User: The target is an HTH arsR-type domain-containing protein from Desulfurobacteriaceae.

Target sequence: MKPQEFIEALRVLSDETRIRILKILEEGPAYLCQITAVLGFSPSTVSVHMKKLKQFGFVEDRKEGIKVLFNLSEPKNENLREILKSVLREAEEFPTVKGDRIKLKEATLDRVCPLGGEGEEEEG

Starting nanobody: EVQLVESGGGLVQAGGSLRLSCAASGSITGINSTGWYRQAPGKQRVVVASILRSGILQYSNSVKGRFTISRDNAKNTVYLQMNSLKPEDTAVYYCWLYDGIFTRYWGQGTQVTVSS

The two are predicted to dock like this:
């Protein structure tokens, strides 16, 4: 990995909102609408953060109709992988992360996503 | 190598009950989070229920109050108790789990069919 790419990856991890997103996804996979509901930011703002996290392999996504499901992914660079694990461990005690967990309990797909979880036709 | 094996599916009449099981075979480091999704023919996959890393339980509105997710840590097994079943619950049910932070496994699915 080039030094500038590594430095940029560290800058991506140094943002509290992105750390909160990573901690949400450490709990389990989540739709964009769930993440936005927990964080309280606009979908476009959260999407910008997700693109930055995807750039370095910290998260991956899957489209499911009009919804996008995110999950943590393993960075290919071994040192970034260990740094990510350390960030997640340190953030366990963040008051914002603890608050996010409380909100996540109520942020079920049917409550916070526009089309609910069932009944949609799969395209194709 | 870990494989997830679902069981307990089948045909049941509306109002009936089924209990799905999902057992992890092989050696796993530790289950981080786990859950169930379902897919009916021609429909999108939808989340049914999950147990998050911290123990938080999540349910879709369509199953809340009728379905209960649980796990047995000693057996590395996840359960879905499905009560008051409706024809709309007819689908293939898949379990998933994370082994540690990054590694996710999927089951092959078990068919649940609810007749009126």
């Amino acid at each position: 990995m080039k030094p500038q790419e590594f430095i940029e990856a560290l800058r991506v991890l140094s943002d509290e909102t992105r750390i909160r997103i990573l901690k949400i996804l450490e709990e389990g996979p989540a739709y964009l609408c769930q993440i936005t509901a927990v964080l309280g930011f606009s979908p476009s703002t959260v999407s910008v953060h997700m693109k930055k996290l995807k750039q370095f392999g910290f998260v991956e996504d899957r489209k499911e109709g009009i919804k996008v499901l995110f999950n943590l992914s393993e960075p290919k660079n071994e040192n970034l992988r260990e740094i990510l694990k350390s960030v997640l461990r340190e953030a366990e005690e963040f008051p914002t992360v603890k608050g996010d967990r409380i909100k996540l309990k109520e942020a079920t797909l049917d409550r916070v996503c526009p089309l609910g979880g069932e009944g949609e036709e799969e395209e194709g | 190598e870990v494989q997830l094996v679902e069981s307990g599916g089948g045909l049941v009449q509306a109002g009936g009950s089924l209990r799905l099981s999902c057992a992890a075979s092989g050696s796993i480091t530790g289950i981080n989070s786990t859950g169930w999704y379902r897919q009916a023919p021609g429909k999108q996959r939808v989340v049914v229920a999950s147990i998050l890393r911290s123990g938080i339980l999540q349910y879709s509105n369509s199953v809340k109050g009728r379905f209960t997710i649980s796990r047995d840590n000693a057996k590395n097994t996840v359960y879905l108790q499905m009560n008051s079943l409706k024809p709309e619950d007819t689908a293939v049910y898949y379990c998933w789990l994370y082994d540690g932070i990054f590694t996710r496994y999927w089951g092959q699915g078990t068919q649940v069919t609810v007749s009126s």

Expert: All structures and binding outcomes here are computed predictions, not measurements.

User: What does I101S/R104L do to the nanobody?

Expert: Predicted binding is improved, and this candidate becomes the reference. In the binder's CDR3, R104 only grazes target P29 and N71, whereas leucine rests against P29, plausibly suiting its nonpolar ring. Binder position 101 makes only glancing contact before and after. Neither replacement can be credited alone.

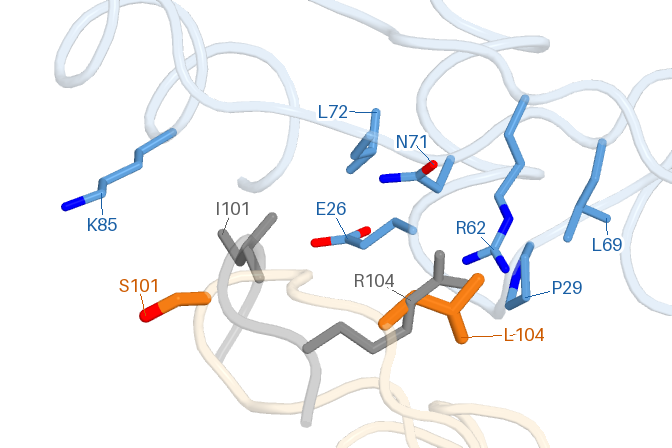
R104L and I101S, with old side chains in gray, new ones in orange, and target residues including P29, N71 and L72 in blue. In every panel, a dashed line is a polar contact in that particular model; the text goes by what most predictions agree on, which may be fewer bonds.

User: What about adding S33R/F102Y?

Expert: This candidate is predicted to bind much more weakly. In the reference, binder S33 hydrogen-bonds to the backbone of target E27, and binder F102 lies against target E26 and L72. The altered binder cannot be placed reliably, so no new contacts are available to explain the loss.

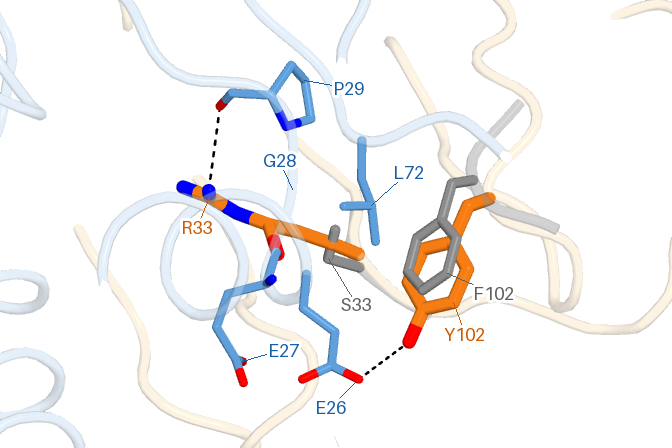
F102Y and S33R, shown with target E26, E27 and L72.

User: And Q58D/Y98N?

Expert: Predicted binding is reduced. Binder D58 still touches target T108 but loses glutamine's contact with target K105 and its hydrogen bond to the target L104 backbone. Binder N98 makes no lasting contact, where tyrosine covers target G28, P29 and N71 and bonds to the backbone of L25 and L72. Both shorter side chains may lack the necessary reach.

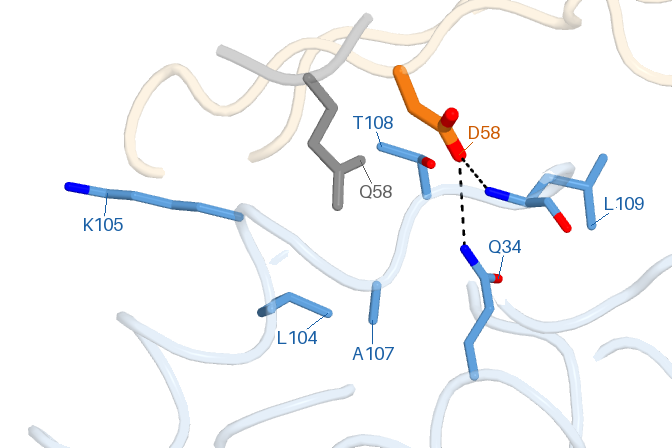
Q58D, with target L104, K105 and T108.

User: How does R53I/S54N fare?

Expert: It is predicted to destabilize the complex greatly. In CDR2, binder R53 forms salt bridges with target E26, E27 and E92, and binder S54 hydrogen-bonds to E27. After replacement the binder shifts, setting I53 against target E26 and K85, and N54 against target R89. Removing a positive charge from this acidic patch is a likely cause.

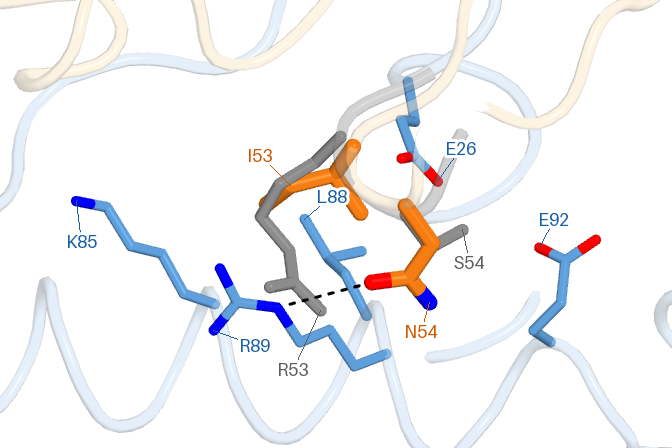
R53I and S54N near target E26, K85 and R89, with the old binder overlaid on the new pose.

User: What happens with W96I/Y98F?

Expert: This candidate is predicted to bind more tightly and becomes the reference, retaining I101S/R104L. Binder I96 only brushes target P29, on which tryptophan rests. Binder F98 gives up tyrosine's hydrogen bonds but keeps a ring against target P29 and N71 and also lies on L72. These contacts do not clearly explain the gain, and neither replacement is isolated.

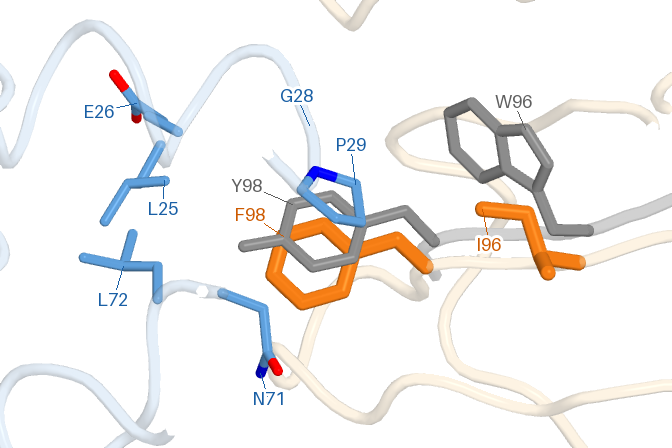
Y98F and W96I, with target P29, N71 and L72.

User: What does G30S/F98L do?

Expert: It is computed to be unfavorable. Binder position 30 has no stable contact as either residue. Binder L98 merely skims target P29, N71, L72 and their neighbors, suggesting that a broad aromatic ring covers this surface better than leucine.

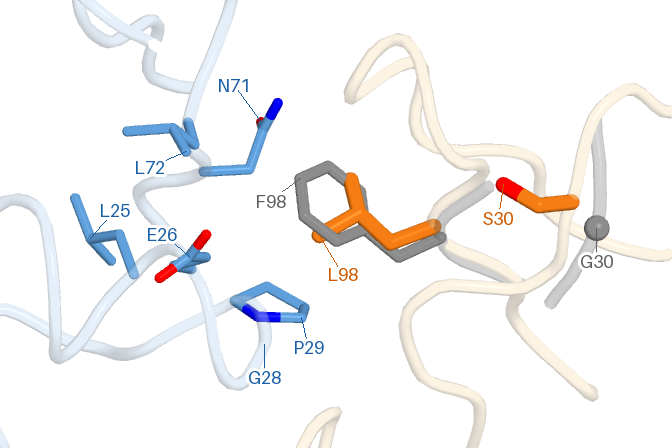
F98L and G30S, shown with target G28, P29, N71 and L72.

User: How about R53K/S54Q?

Expert: Predicted binding is reduced. Binder K53 keeps the backbone hydrogen bonds to target E27 and the salt bridge to E26, but not the bridges to E27 and E92. Binder Q54 still bonds to E27 and also touches target R101. Arginine's broad charged tip probably spans the glutamates better than lysine's single amine.

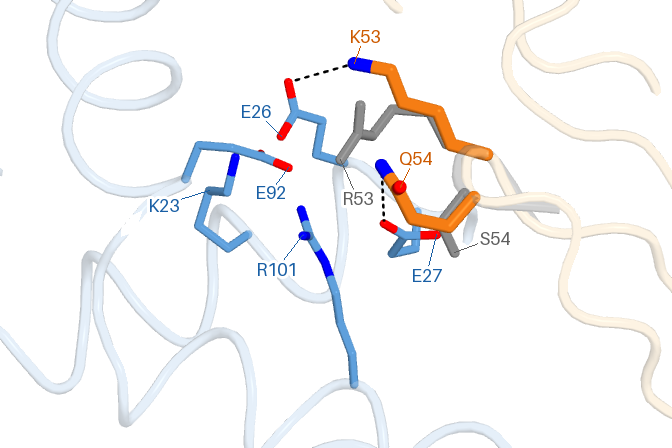
R53K and S54Q among target E26, E27, E92 and R101.

User: And N32G/L52Q?

Expert: The pair is predicted to be harmful. Binder G32 loses asparagine's hydrogen bond to the target E26 backbone. Binder Q52 stays against target E27 but loses target L104, probably giving up a useful nonpolar contact between leucines. Either loss could matter.

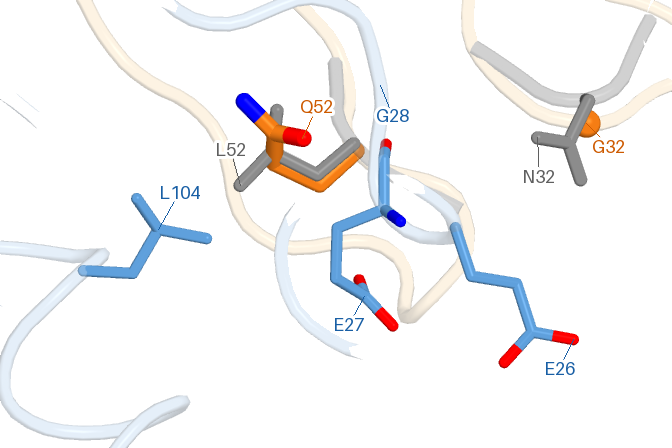
L52Q and N32G, with target E26, E27 and L104.

User: What is the effect of S54H/F102Q?

Expert: Predicted binding is sharply reduced. Binder H54 keeps serine's bonds to target E27 and adds contact with R101, but binder R53 loses its E27 salt bridge. Binder Q102 touches target L72, S73 and E74, just as phenylalanine does. A disturbed neighbor or the loss of a hydrophobic ring may be responsible, but the contacts do not settle it.

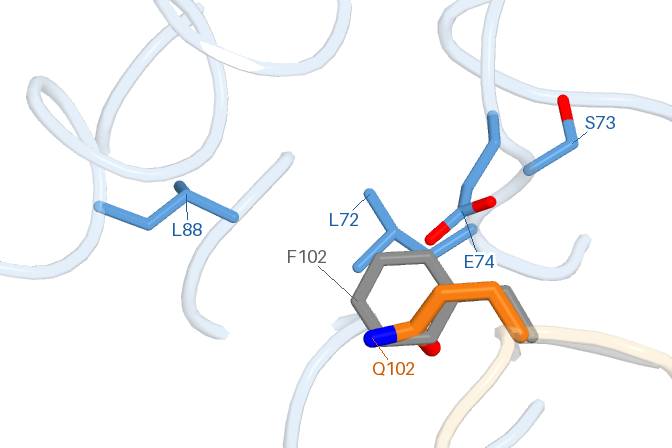
F102Q beside target L72, S73, E74 and L88.

User: What about S54A/L104Y?

Expert: This is computed to be strongly unfavorable. Binder A54 keeps its backbone bond to target E27 but lacks serine's hydrogen-bonding hydroxyl. Binder Y104 stays on target P29 while trading N71 for R62 and L69, and binder R45 and W106 lose contact with target E64. The larger ring may unsettle this part of the interface.

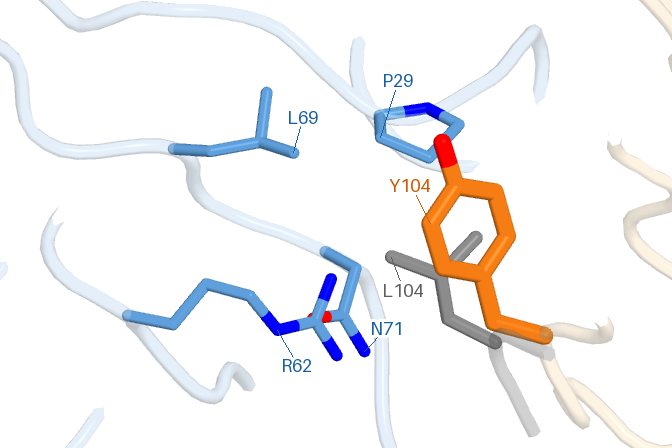
L104Y, with target P29, R62, L69 and N71.

User: How does L52H/R53K compare?

Expert: The candidate is predicted to bind far more weakly. Binder H52 gains a hydrogen bond to the target E27 backbone but leaves target L104. Binder K53 has no persistent contact, so arginine's whole network disappears. Lysine keeps part of that network in R53K/S54Q, which suggests that its neighbors affect how the loop sits.

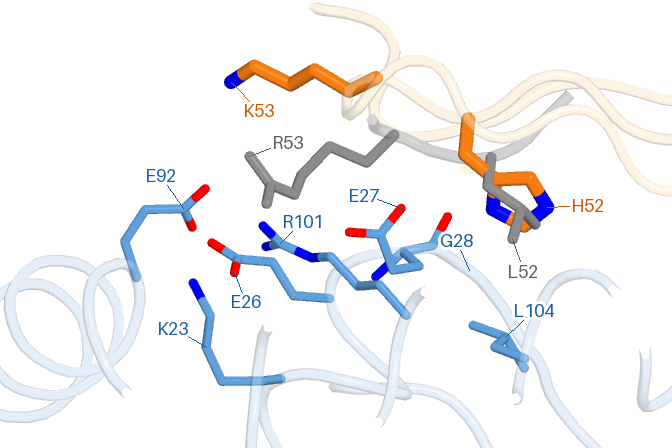
R53K and L52H, with target E26, E27, E92 and L104.

User: And F98Y/F102I?

Expert: These replacements are predicted to destabilize the complex. Binder Y98 regains hydrogen bonds to the backbone of target L25 and L72. Binder I102 keeps target L72 and E74 but loses S73, perhaps because a branched side chain covers this stretch less well than a ring.

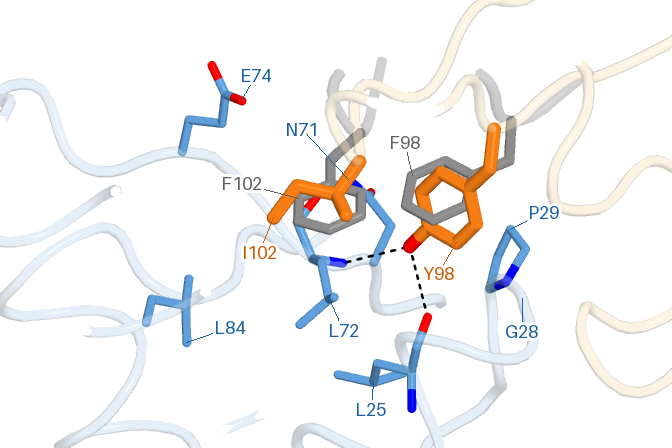
F98Y and F102I, with target L25, P29, L72 and E74.

User: What comes of I56R/F98V?

Expert: Predicted binding is greatly reduced. Binder R56 adds a hydrogen bond to the target R101 backbone but loses isoleucine's contact with K105. Binder V98 retains target P29 but no longer reaches N71 or L72. Both the missing ring and a positive charge beside basic target residues could contribute.

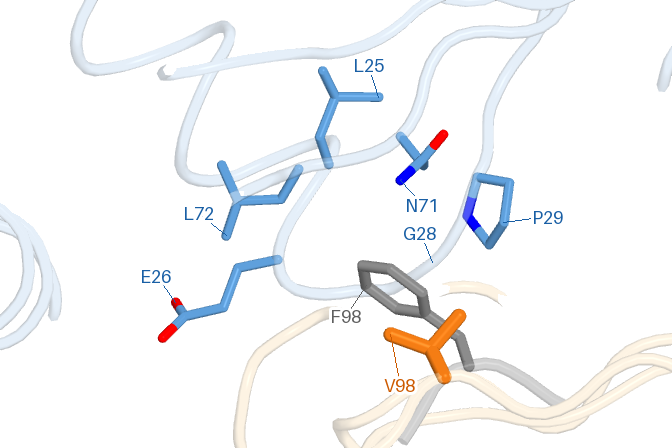
F98V, with target P29, N71 and L72.

User: What does S54Q/F102W do?

Expert: Predicted binding is essentially unchanged, so the reference stays. Binder Q54 moves its side-chain hydrogen bond from target E27 to E92. Binder W102 keeps phenylalanine's contacts and extends to target L84, K85 and L88. There seems to be room for a larger ring, although the replacements may offset each other.

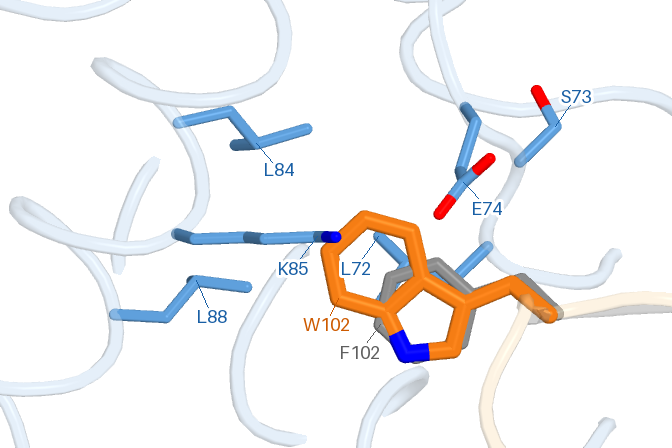
F102W among target L72, S73, E74, L84, K85 and L88.

User: How about Q58D/F102V?

Expert: It is predicted to be very harmful. The binder shifts, and its D58 trades the bond to the target L104 backbone for bonds to target Q34 and the L109 backbone. It also sits near target D110, which may repel it. Binder V102 loses phenylalanine's contact with target S73, another possible cost.

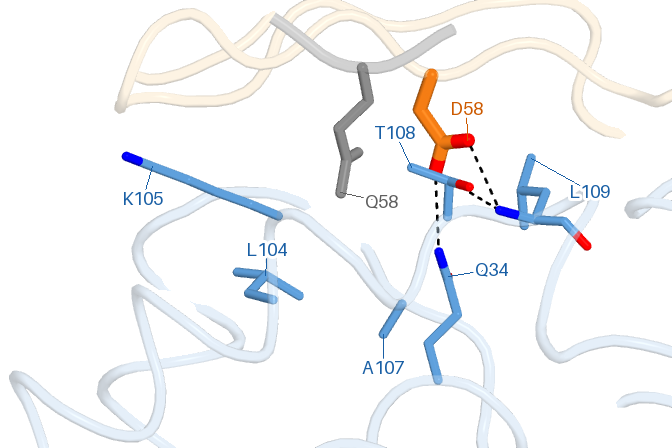
Q58D, with target Q34, L104, T108 and L109.

User: And F98Y/S101A?

Expert: The pair is predicted to be harmless but brings no clear gain, and is not carried forward. Binder Y98 again bonds to the backbone of target L25 and L72, while binder A101, like serine, only grazes target E74. Either ring seems acceptable at binder position 98, making F102I the likelier problem in F98Y/F102I.

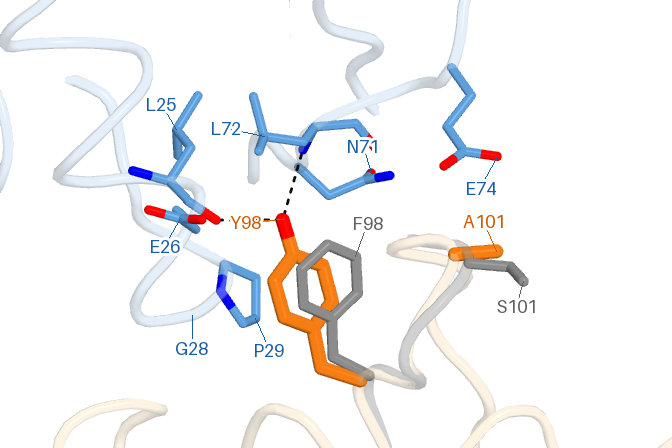
F98Y and S101A, with target L25, P29, L72 and E74.

User: What happens with Y59D/S101D?

Expert: This candidate is predicted to bind more weakly. The backbone of binder Y59 hydrogen-bonds to target R111, whereas D59 only brushes target T108 and D110. Binder D101 puts a negative charge near target E74, so repulsion may add to the cost of the lost bond.

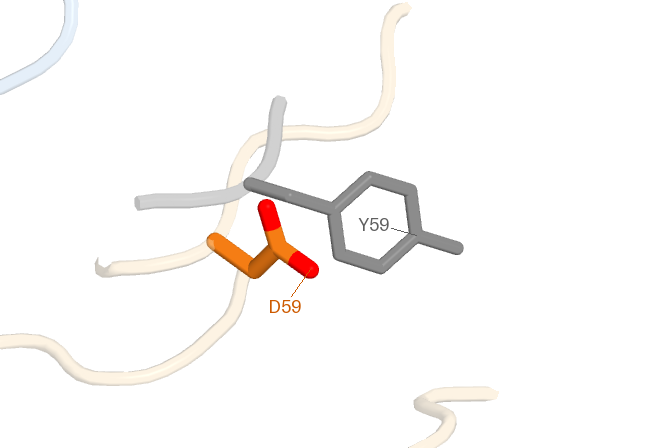
Y59D, with no target residue close enough to be drawn.

User: Which design is best overall?

Expert: The one carrying W96I/Y98F/I101S/R104L. It is predicted to bind much more tightly than the starting nanobody, with a confidently modelled interface.

Final sequence: EVQLVESGGGLVQAGGSLRLSCAASGSITGINSTGWYRQAPGKQRVVVASILRSGILQYSNSVKGRFTISRDNAKNTVYLQMNSLKPEDTAVYYCILFDGSFTLYWGQGTQVTVSS

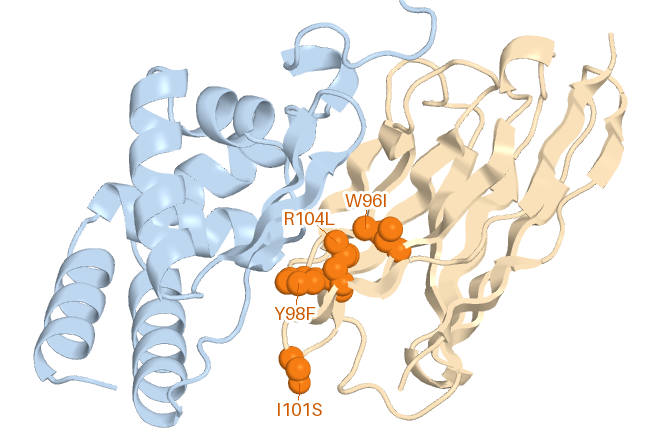
The whole final complex, with the target in pale blue, the binder in pale orange, and side chains that differ from the start as orange spheres.

User: What does this target want from a binder?

Expert: The replacements come in pairs, so preferences at single positions are inferred. In CDR2, the predictions favor arginine at 53 facing target E26, E27 and E92, beside a hydrogen-bonding serine at 54. Glutamine at 54 is tolerated alongside F102W. They also favor nonpolar binder L52 against target L104, binder I56 against target R101 and K105, and polar binder N32, S33 and Q58 reaching the target backbone.

In CDR3, the predictions favor phenylalanine or tyrosine at 98 over target P29 and N71, with binder L104 on the same patch, and phenylalanine or possibly tryptophan at 102 along target L72 to E74. Isoleucine suffices at binder position 96, and a small neutral residue at 101.

They disfavor candidates that replace binder R53, remove the ring at 98 or 102, or put aspartate at 58, 59 or 101. Added bulk is no guarantee either: the candidates with tyrosine at binder position 102 or 104 are predicted to bind much more weakly.